Scientist: How does a small protein hold on to a helical surface where hydrophobic patches lie among charged side chains? That is the problem posed by this DUF3829 domain-containing protein from Flavobacterium.

The target is: MKKFFLSALLIGSLLACKNNTTISTSTSSLFNDDSNDSANNLISYYNAVIEYDSNASRMIDNLLNNDYNKLDEMIQAKQKTNALLTWTSFIGMNPSTNVGYGTNQINILQPEDYLDKNLSAKIKPLIEKVSQSFSETKKNYEELKKYYTNEDYKDDNWTKGSDLLGKINISSTEYYKNRDEFLRIIDTSVEEAEEKILEDHSIKEAILHAKKTLKTVDEMADLVADESTSIEAIEKTYTLLEKRLESSKSINQDKLKEQNKLEPFNSFYKAIEDIIGSIRKAKRDGEISDADYKDINYKYSYVISTYNRFVK

The starting 70-residue minibinder is: VSTEEQLRILLEIYKDEGEEFLKEIKEEVDEAVAEGGDDAEERLRKLLKRLRPFLPFKAQREKNRHYQWP

Predicted structure:
Amino acid sequence: MKKFFLSALLIGSLLACKNNTTISTSTSSLFNDDSNDSANNLISYYNAVIEYDSNASRMIDNLLNNDYNKLDEMIQAKQKTNALLTWTSFIGMNPSTNVGYGTNQINILQPEDYLDKNLSAKIKPLIEKVSQSFSETKKNYEELKKYYTNEDYKDDNWTKGSDLLGKINISSTEYYKNRDEFLRIIDTSVEEAEEKILEDHSIKEAILHAKKTLKTVDEMADLVADESTSIEAIEKTYTLLEKRLESSKSINQDKLKEQNKLEPFNSFYKAIEDIIGSIRKAKRDGEISDADYKDINYKYSYVISTYNRFVK
Amino acid sequence: VSTEEQLRILLEIYKDEGEEFLKEIKEEVDEAVAEGGDDAEERLRKLLKRLRPFLPFKAQREKNRHYQWP
């Protein structure tokens, strides 16, 4: 049975969207704890989109990191180079827009099944474009692979190769732009749903502490990614990050153990300790080198992975 | 898709970002097109090479900030 919520979200703009639900036959939602159901639906939909993006963006990232520059060099030179192309960026099944297993699948192309009318109307075209942009990127990649392996570039002096790579450049950029816009639009609603879910959560203190630490790591990642950032500019954020690591030791371990979350919590803060170590190395050197940036950015991705495992 | 078309489409996709770098690229694209000459295509391809790493890098950083919730 499909649940169709014109759900009450608890912020002002979402409450305005709820005016339409007072007409709905699902009025029992206003007098039951349906706000938790709305929060759970929003988080479930959000997590489904993130799972789709994790798989789809990995394939596009592989193309951009492993294939794009090599192909661009050949096309500009109008001849093959010594670069090795493995054509493996899109190996495997396409990520499904029906995310999950069995009867618990979420169709990310139907946000109206999970979100209020106003929010779903904004999000639906973005997710449609995300899915379309992925398909277009893969399609042109496979056409380029066939063009290259059949040596068709000899017939038109790389003209179709140049055209296909340009299309890949555009559609991959459209993928990220629409995915990022989705994240921006849903962000406030996700934060509010999270707070609601946490109100009586047995490990609320640990989750909120990890979120604060993650925000501090996000600030550091932004600073380090800016080539103009000096060592002096990161000092405040670095000091705060060390304080987050130290204060994590005061979090109640008994509740974490009862919920089988102690090991994931410790793994997250071990990842925090590791990224602090890399930042400290850059501080000793007096500058953030390219090597320091790559190391910190790699560890930042690992911090995110351990956080997701902790809160899962 | 020509080099100029790619540059214009990519800049349009990110027009709302307001980055000073993107404004500089747009001005240089406009200048290369207006001046023309034997080297116009090379100048446009150099601009595309400068723009390309910026766009994926920005997108990857935004991806890394997003995480699942319980």

Colleague: It needs to cover those patches while giving nearby charges partners or access to water. The binder meets the site with its first helix, third helix and C-terminal tail. Every structure and binding outcome here is a prediction from a modelled interface, not a measurement.

Scientist: What does the replacement I13→H do in the first helix?

Colleague: That candidate ranks lower, so the starting design remains the incumbent. Isoleucine lies against target T173, E174 and K177, while histidine keeps only T173, and the pose shifts. A polar ring probably fits their carbon-rich parts less well.

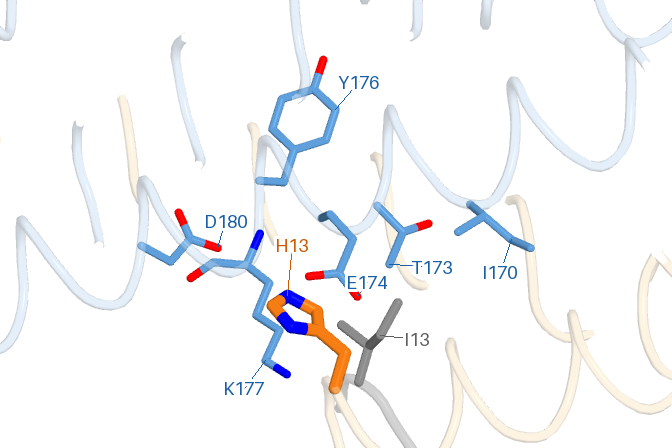
Binder I13→H near target T173, E174 and K177, with the old side chain gray, the new one orange and target residues blue. Throughout, dashed lines are the polar contacts of just the one model drawn; a bond that most other predictions lack is treated as absent in the text.

Scientist: And L55→I, in the third helix?

Colleague: It ranks far higher and becomes the incumbent. Leucine only grazes target T173, whereas isoleucine rests against it, perhaps because it branches nearer the backbone. The pose also shifts, bringing binder H66 against target D187 and binder Y67 against target I50, so the benefit may extend beyond this position.

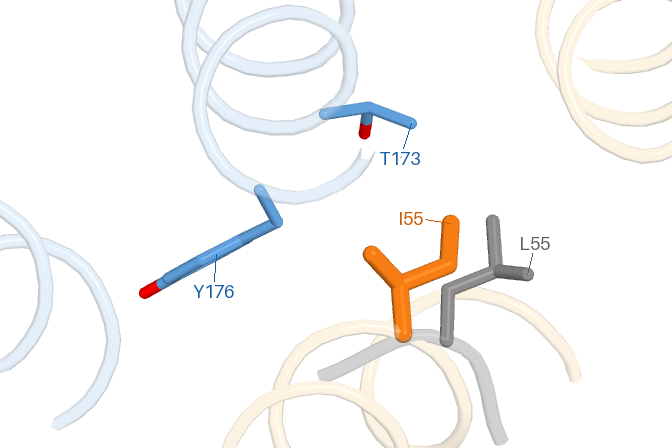
Binder L55→I beside target T173 and Y176.

Scientist: What about P70→F, at the tail's tip?

Colleague: This ranks higher and is carried forward. Proline makes only glancing contact, but phenylalanine settles against target I43, Y46, V190 and E194. A large aromatic ring plausibly covers that mostly hydrophobic patch better.

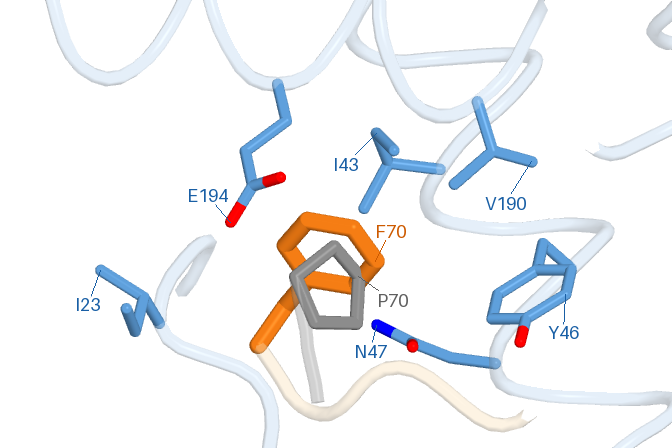
Binder P70→F near target I43, Y46, V190 and E194, with the old binder laid onto the new pose.

Scientist: How does W69→Q fare next door?

Colleague: It ranks far lower and is dropped. In the incumbent, tryptophan touches target K18, N308 and V311, with a hydrogen bond to N308. Glutamine bonds to target S44 and N47 instead, the pose moves, and binder E62 loses its salt bridge to target R184. The new bonds apparently cannot repay those losses.

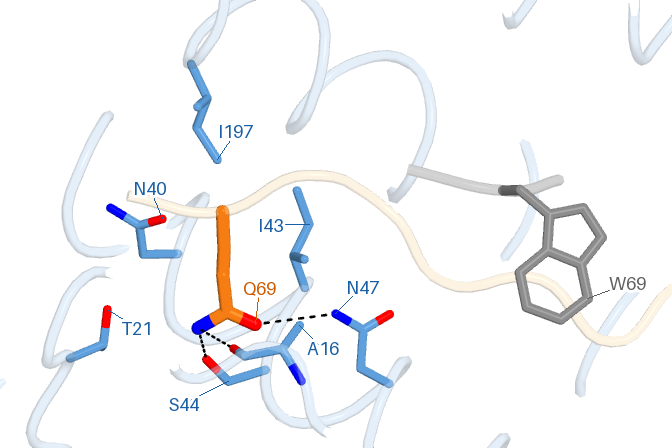
Binder W69→Q near target S44 and N47, with the old binder overlaid on the new pose.

Scientist: Suppose P56→I, in the third helix, comes together with W69→Q?

Colleague: The pair ranks higher, and both replacements stay. Isoleucine reaches target L64, whereas proline hardly engages the target. Glutamine now occupies the target's I43, Y46, V190 and E194 patch, hydrogen-bonding to K211 and, through its backbone, N47. Since W69→Q alone ranks far lower, the change at binder position 56 makes the difference in this setting, possibly by freeing the helix from proline's constraint.

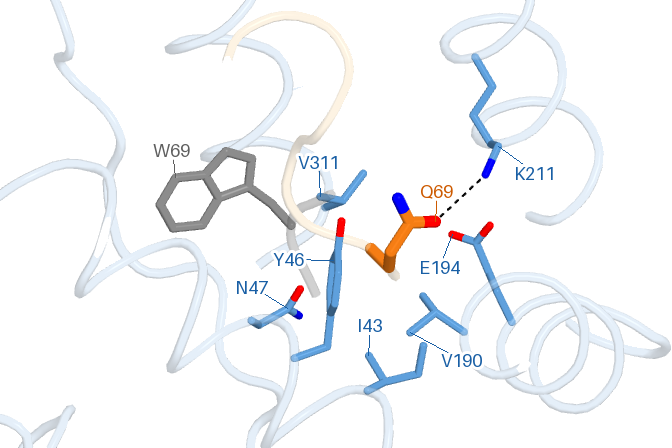
Binder W69→Q among target I43, Y46, N47, V190, E194 and K211.

Scientist: What follows from E17→K, in the loop after the first helix?

Colleague: The candidate ranks lower. Glutamate forms a salt bridge with target K177, while lysine finds no lasting partner. Putting a positive charge opposite another is the likely cost, and glutamate stays.

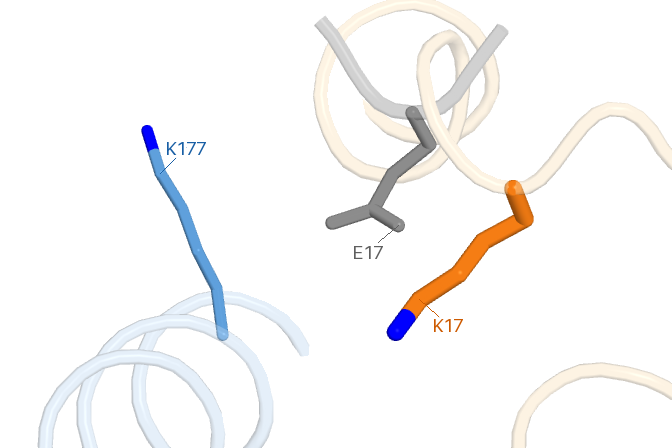
Binder E17→K beside target K177.

Scientist: And Q60→L, in the third helix?

Colleague: It ranks about level, leaving the incumbent in place. Glutamine skims target D61, and leucine meets target L9. Binder R65 also gains a salt bridge to target D218, so the contacts don't explain the lack of improvement.

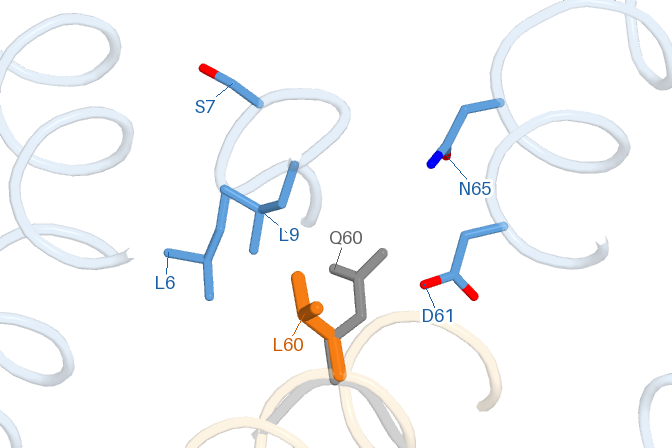
Binder Q60→L near target L9 and D61.

Scientist: What about R65→P in the third helix with Y67→G in the tail?

Colleague: Together they rank far lower, and neither is kept. Arginine's salt bridge to target D222 disappears, with proline only brushing D218. Glycine loses tyrosine's contacts with target L214 and Y307 and its hydrogen bond to D218, and the pose shifts. Lost side chains and altered backbone flexibility could both matter, but neither replacement can be blamed separately.

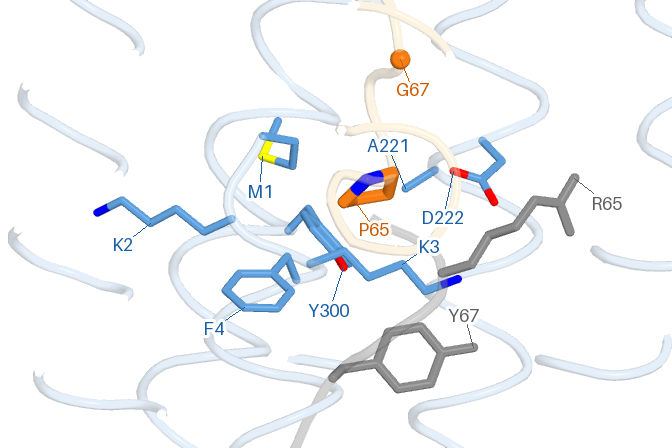
Binder R65→P and Y67→G with target A221, D222 and Y300, the old binder laid onto the new pose.

Scientist: Where does K63→T, in the third helix, land?

Colleague: Lower than the incumbent. Lysine hydrogen-bonds to target S57 and pairs with the charge of D61. Threonine bonds to target R179 instead, but seems too short, and lacks the charge, to do lysine's job.

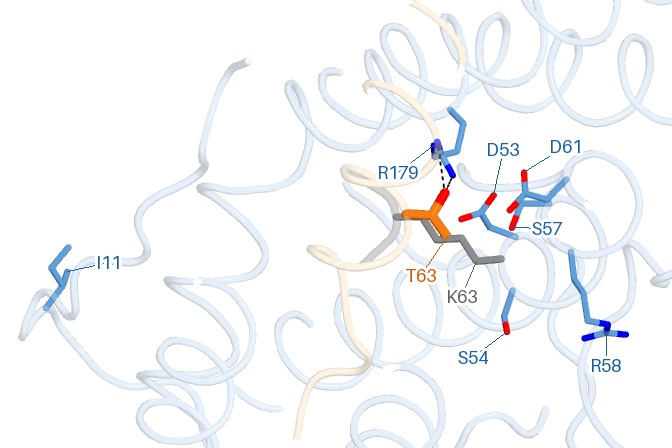
Binder K63→T near target S57, D61 and R179.

Scientist: And E62→Y, one residue earlier?

Colleague: That ranks lower too. Glutamate lies against target D180, while tyrosine holds no stable contact. The pose shifts, separating binder K63 from target S57 and binder H66 from target L183, so the cost may be indirect.

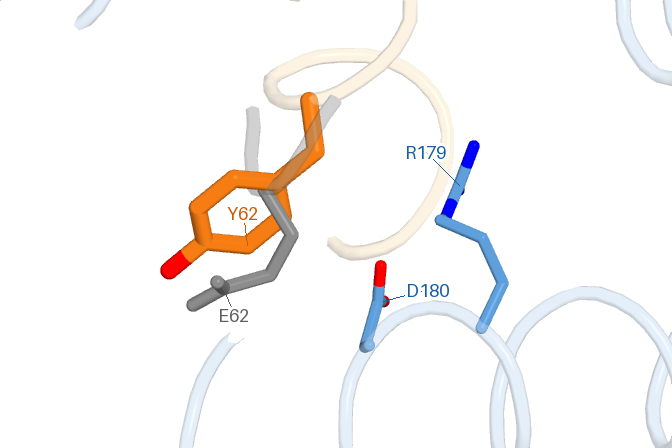
Binder E62→Y beside target R179 and D180.

Scientist: What does Q60→E do?

Colleague: The ranking is essentially unchanged, and glutamine stays. A faint contact with target D61 gives way to an equally faint one with N297. With leucine also neutral, this position appears to contribute little.

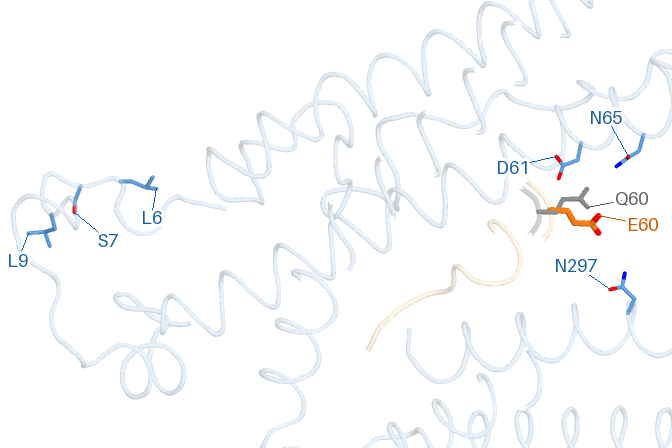
Binder Q60→E near target D61, N65 and N297.

Scientist: How about I9→R, in the first helix?

Colleague: It roughly ties with the incumbent and is not adopted. Arginine preserves isoleucine's contact with target I170 and adds a salt bridge to E174. Pulling those charges out of water may cost about as much as pairing them returns.

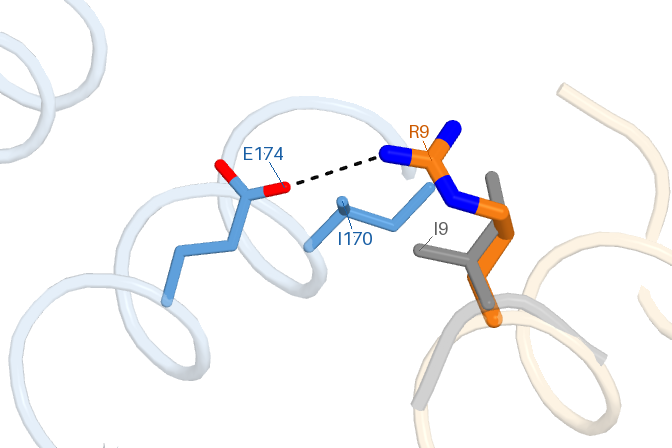
Binder I9→R beside target I170 and E174.

Scientist: And its neighbour, L10→Y?

Colleague: This candidate ranks far lower. Leucine sits against target I170 and T173. Tyrosine keeps T173 but trades I170 for contact and a hydrogen bond with target N169. Binder I13, Y14 and R52 lose contacts as well, suggesting that the bulkier ring disturbs a close fit.

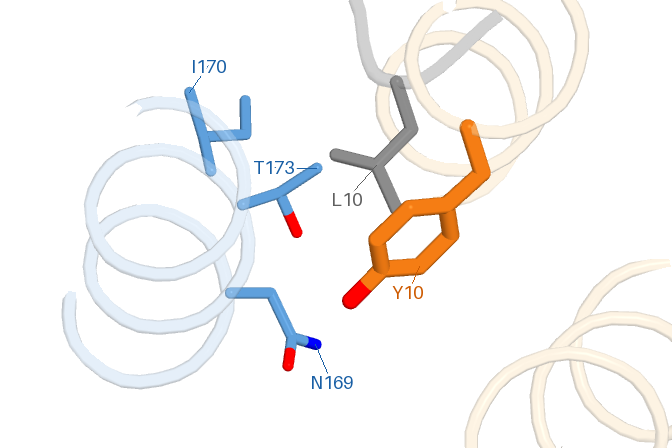
Binder L10→Y among target N169, I170 and T173.

Scientist: What happens with H66→N in the tail?

Colleague: It ranks lower, so histidine remains. Both side chains touch target L183, but only histidine hydrogen-bonds to D187. Asparagine may lack the reach or geometry for that bond.

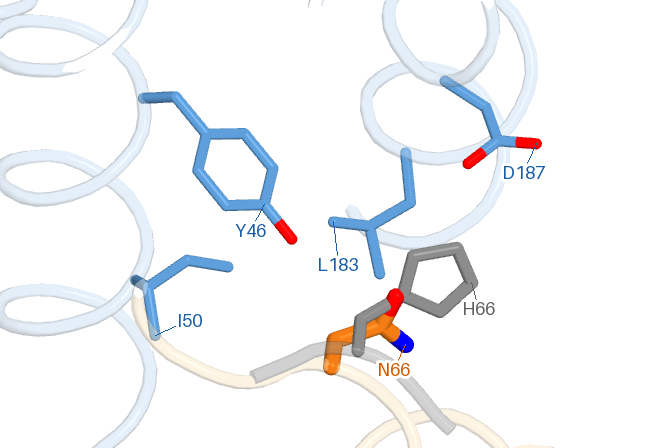
Binder H66→N near target L183 and D187.

Scientist: And I56→A, in the third helix?

Colleague: The two rank about equally, and isoleucine stays. Alanine gives up the contact with target L64 at no evident cost. That suggests the earlier benefit at this position comes more from removing proline than from adding a hydrophobic contact.

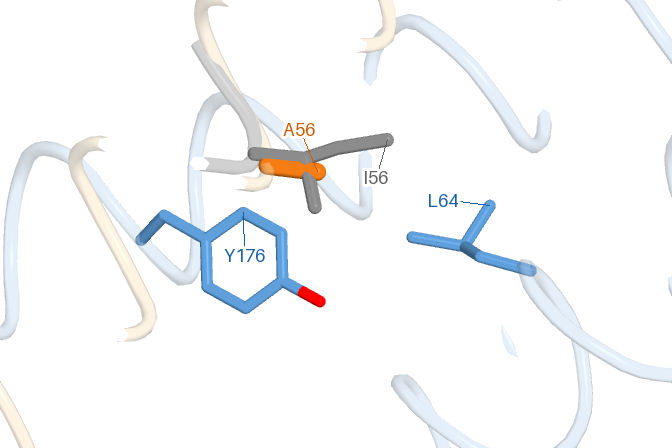
Binder I56→A with target L64 and Y176.

Scientist: What does V1→F do at the N-terminus?

Colleague: It ranks much the same, so valine is retained. Either residue touches target K167 and I170 and bonds to D163 through its backbone, though phenylalanine loses G166. Extra bulk seems to offer nothing here.

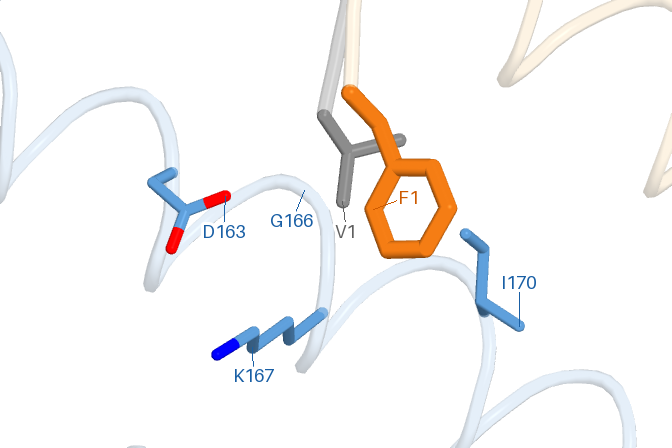
Binder V1→F near target D163, G166, K167 and I170.

Scientist: Which design ranks highest overall?

Colleague: The one carrying L55→I, P56→I, W69→Q and P70→F. It ranks far higher than the start, and its interface is predicted with confidence.

Its sequence is: VSTEEQLRILLEIYKDEGEEFLKEIKEEVDEAVAEGGDDAEERLRKLLKRLRPFIIFKAQREKNRHYQQF

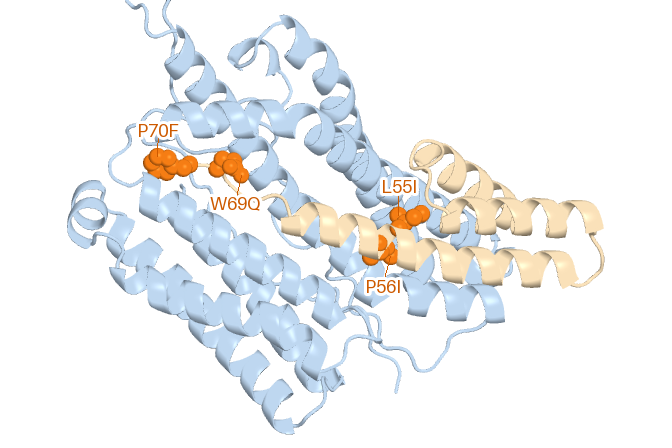
The final complex, with the target pale blue, the binder pale orange and side chains that differ from the start as orange spheres.

Scientist: So what does this target want from a binder?

Colleague: Along the target helix bearing I170 and T173, the predictions favor aliphatic side chains: binder L10, I13 and I55. Around these they favor matched polar partners, with binder E17 facing target K177, binder K63 reaching target S57 and D61, and binder H66 bonding to target D187.

In the tail, they favor an aromatic residue at binder position 70. In the final design that phenylalanine lies among target I197, L198, I203 and I207, while binder Q69 covers the patch around target I43 and Y46. That glutamine is favored only with proline gone from binder position 56, where isoleucine and alanine both serve. Binder positions 1, 9 and 60 tolerate the replacements tried.

On the binder, the predictions argue against polar rings at 10 and 13, charge reversal at 17, tyrosine at 62, shorter polar side chains at 63 and 66, and exchanging R65 and Y67 together for proline and glycine. They favor preserving the close fit and its existing polar partners over adding a hydrogen bond at their expense.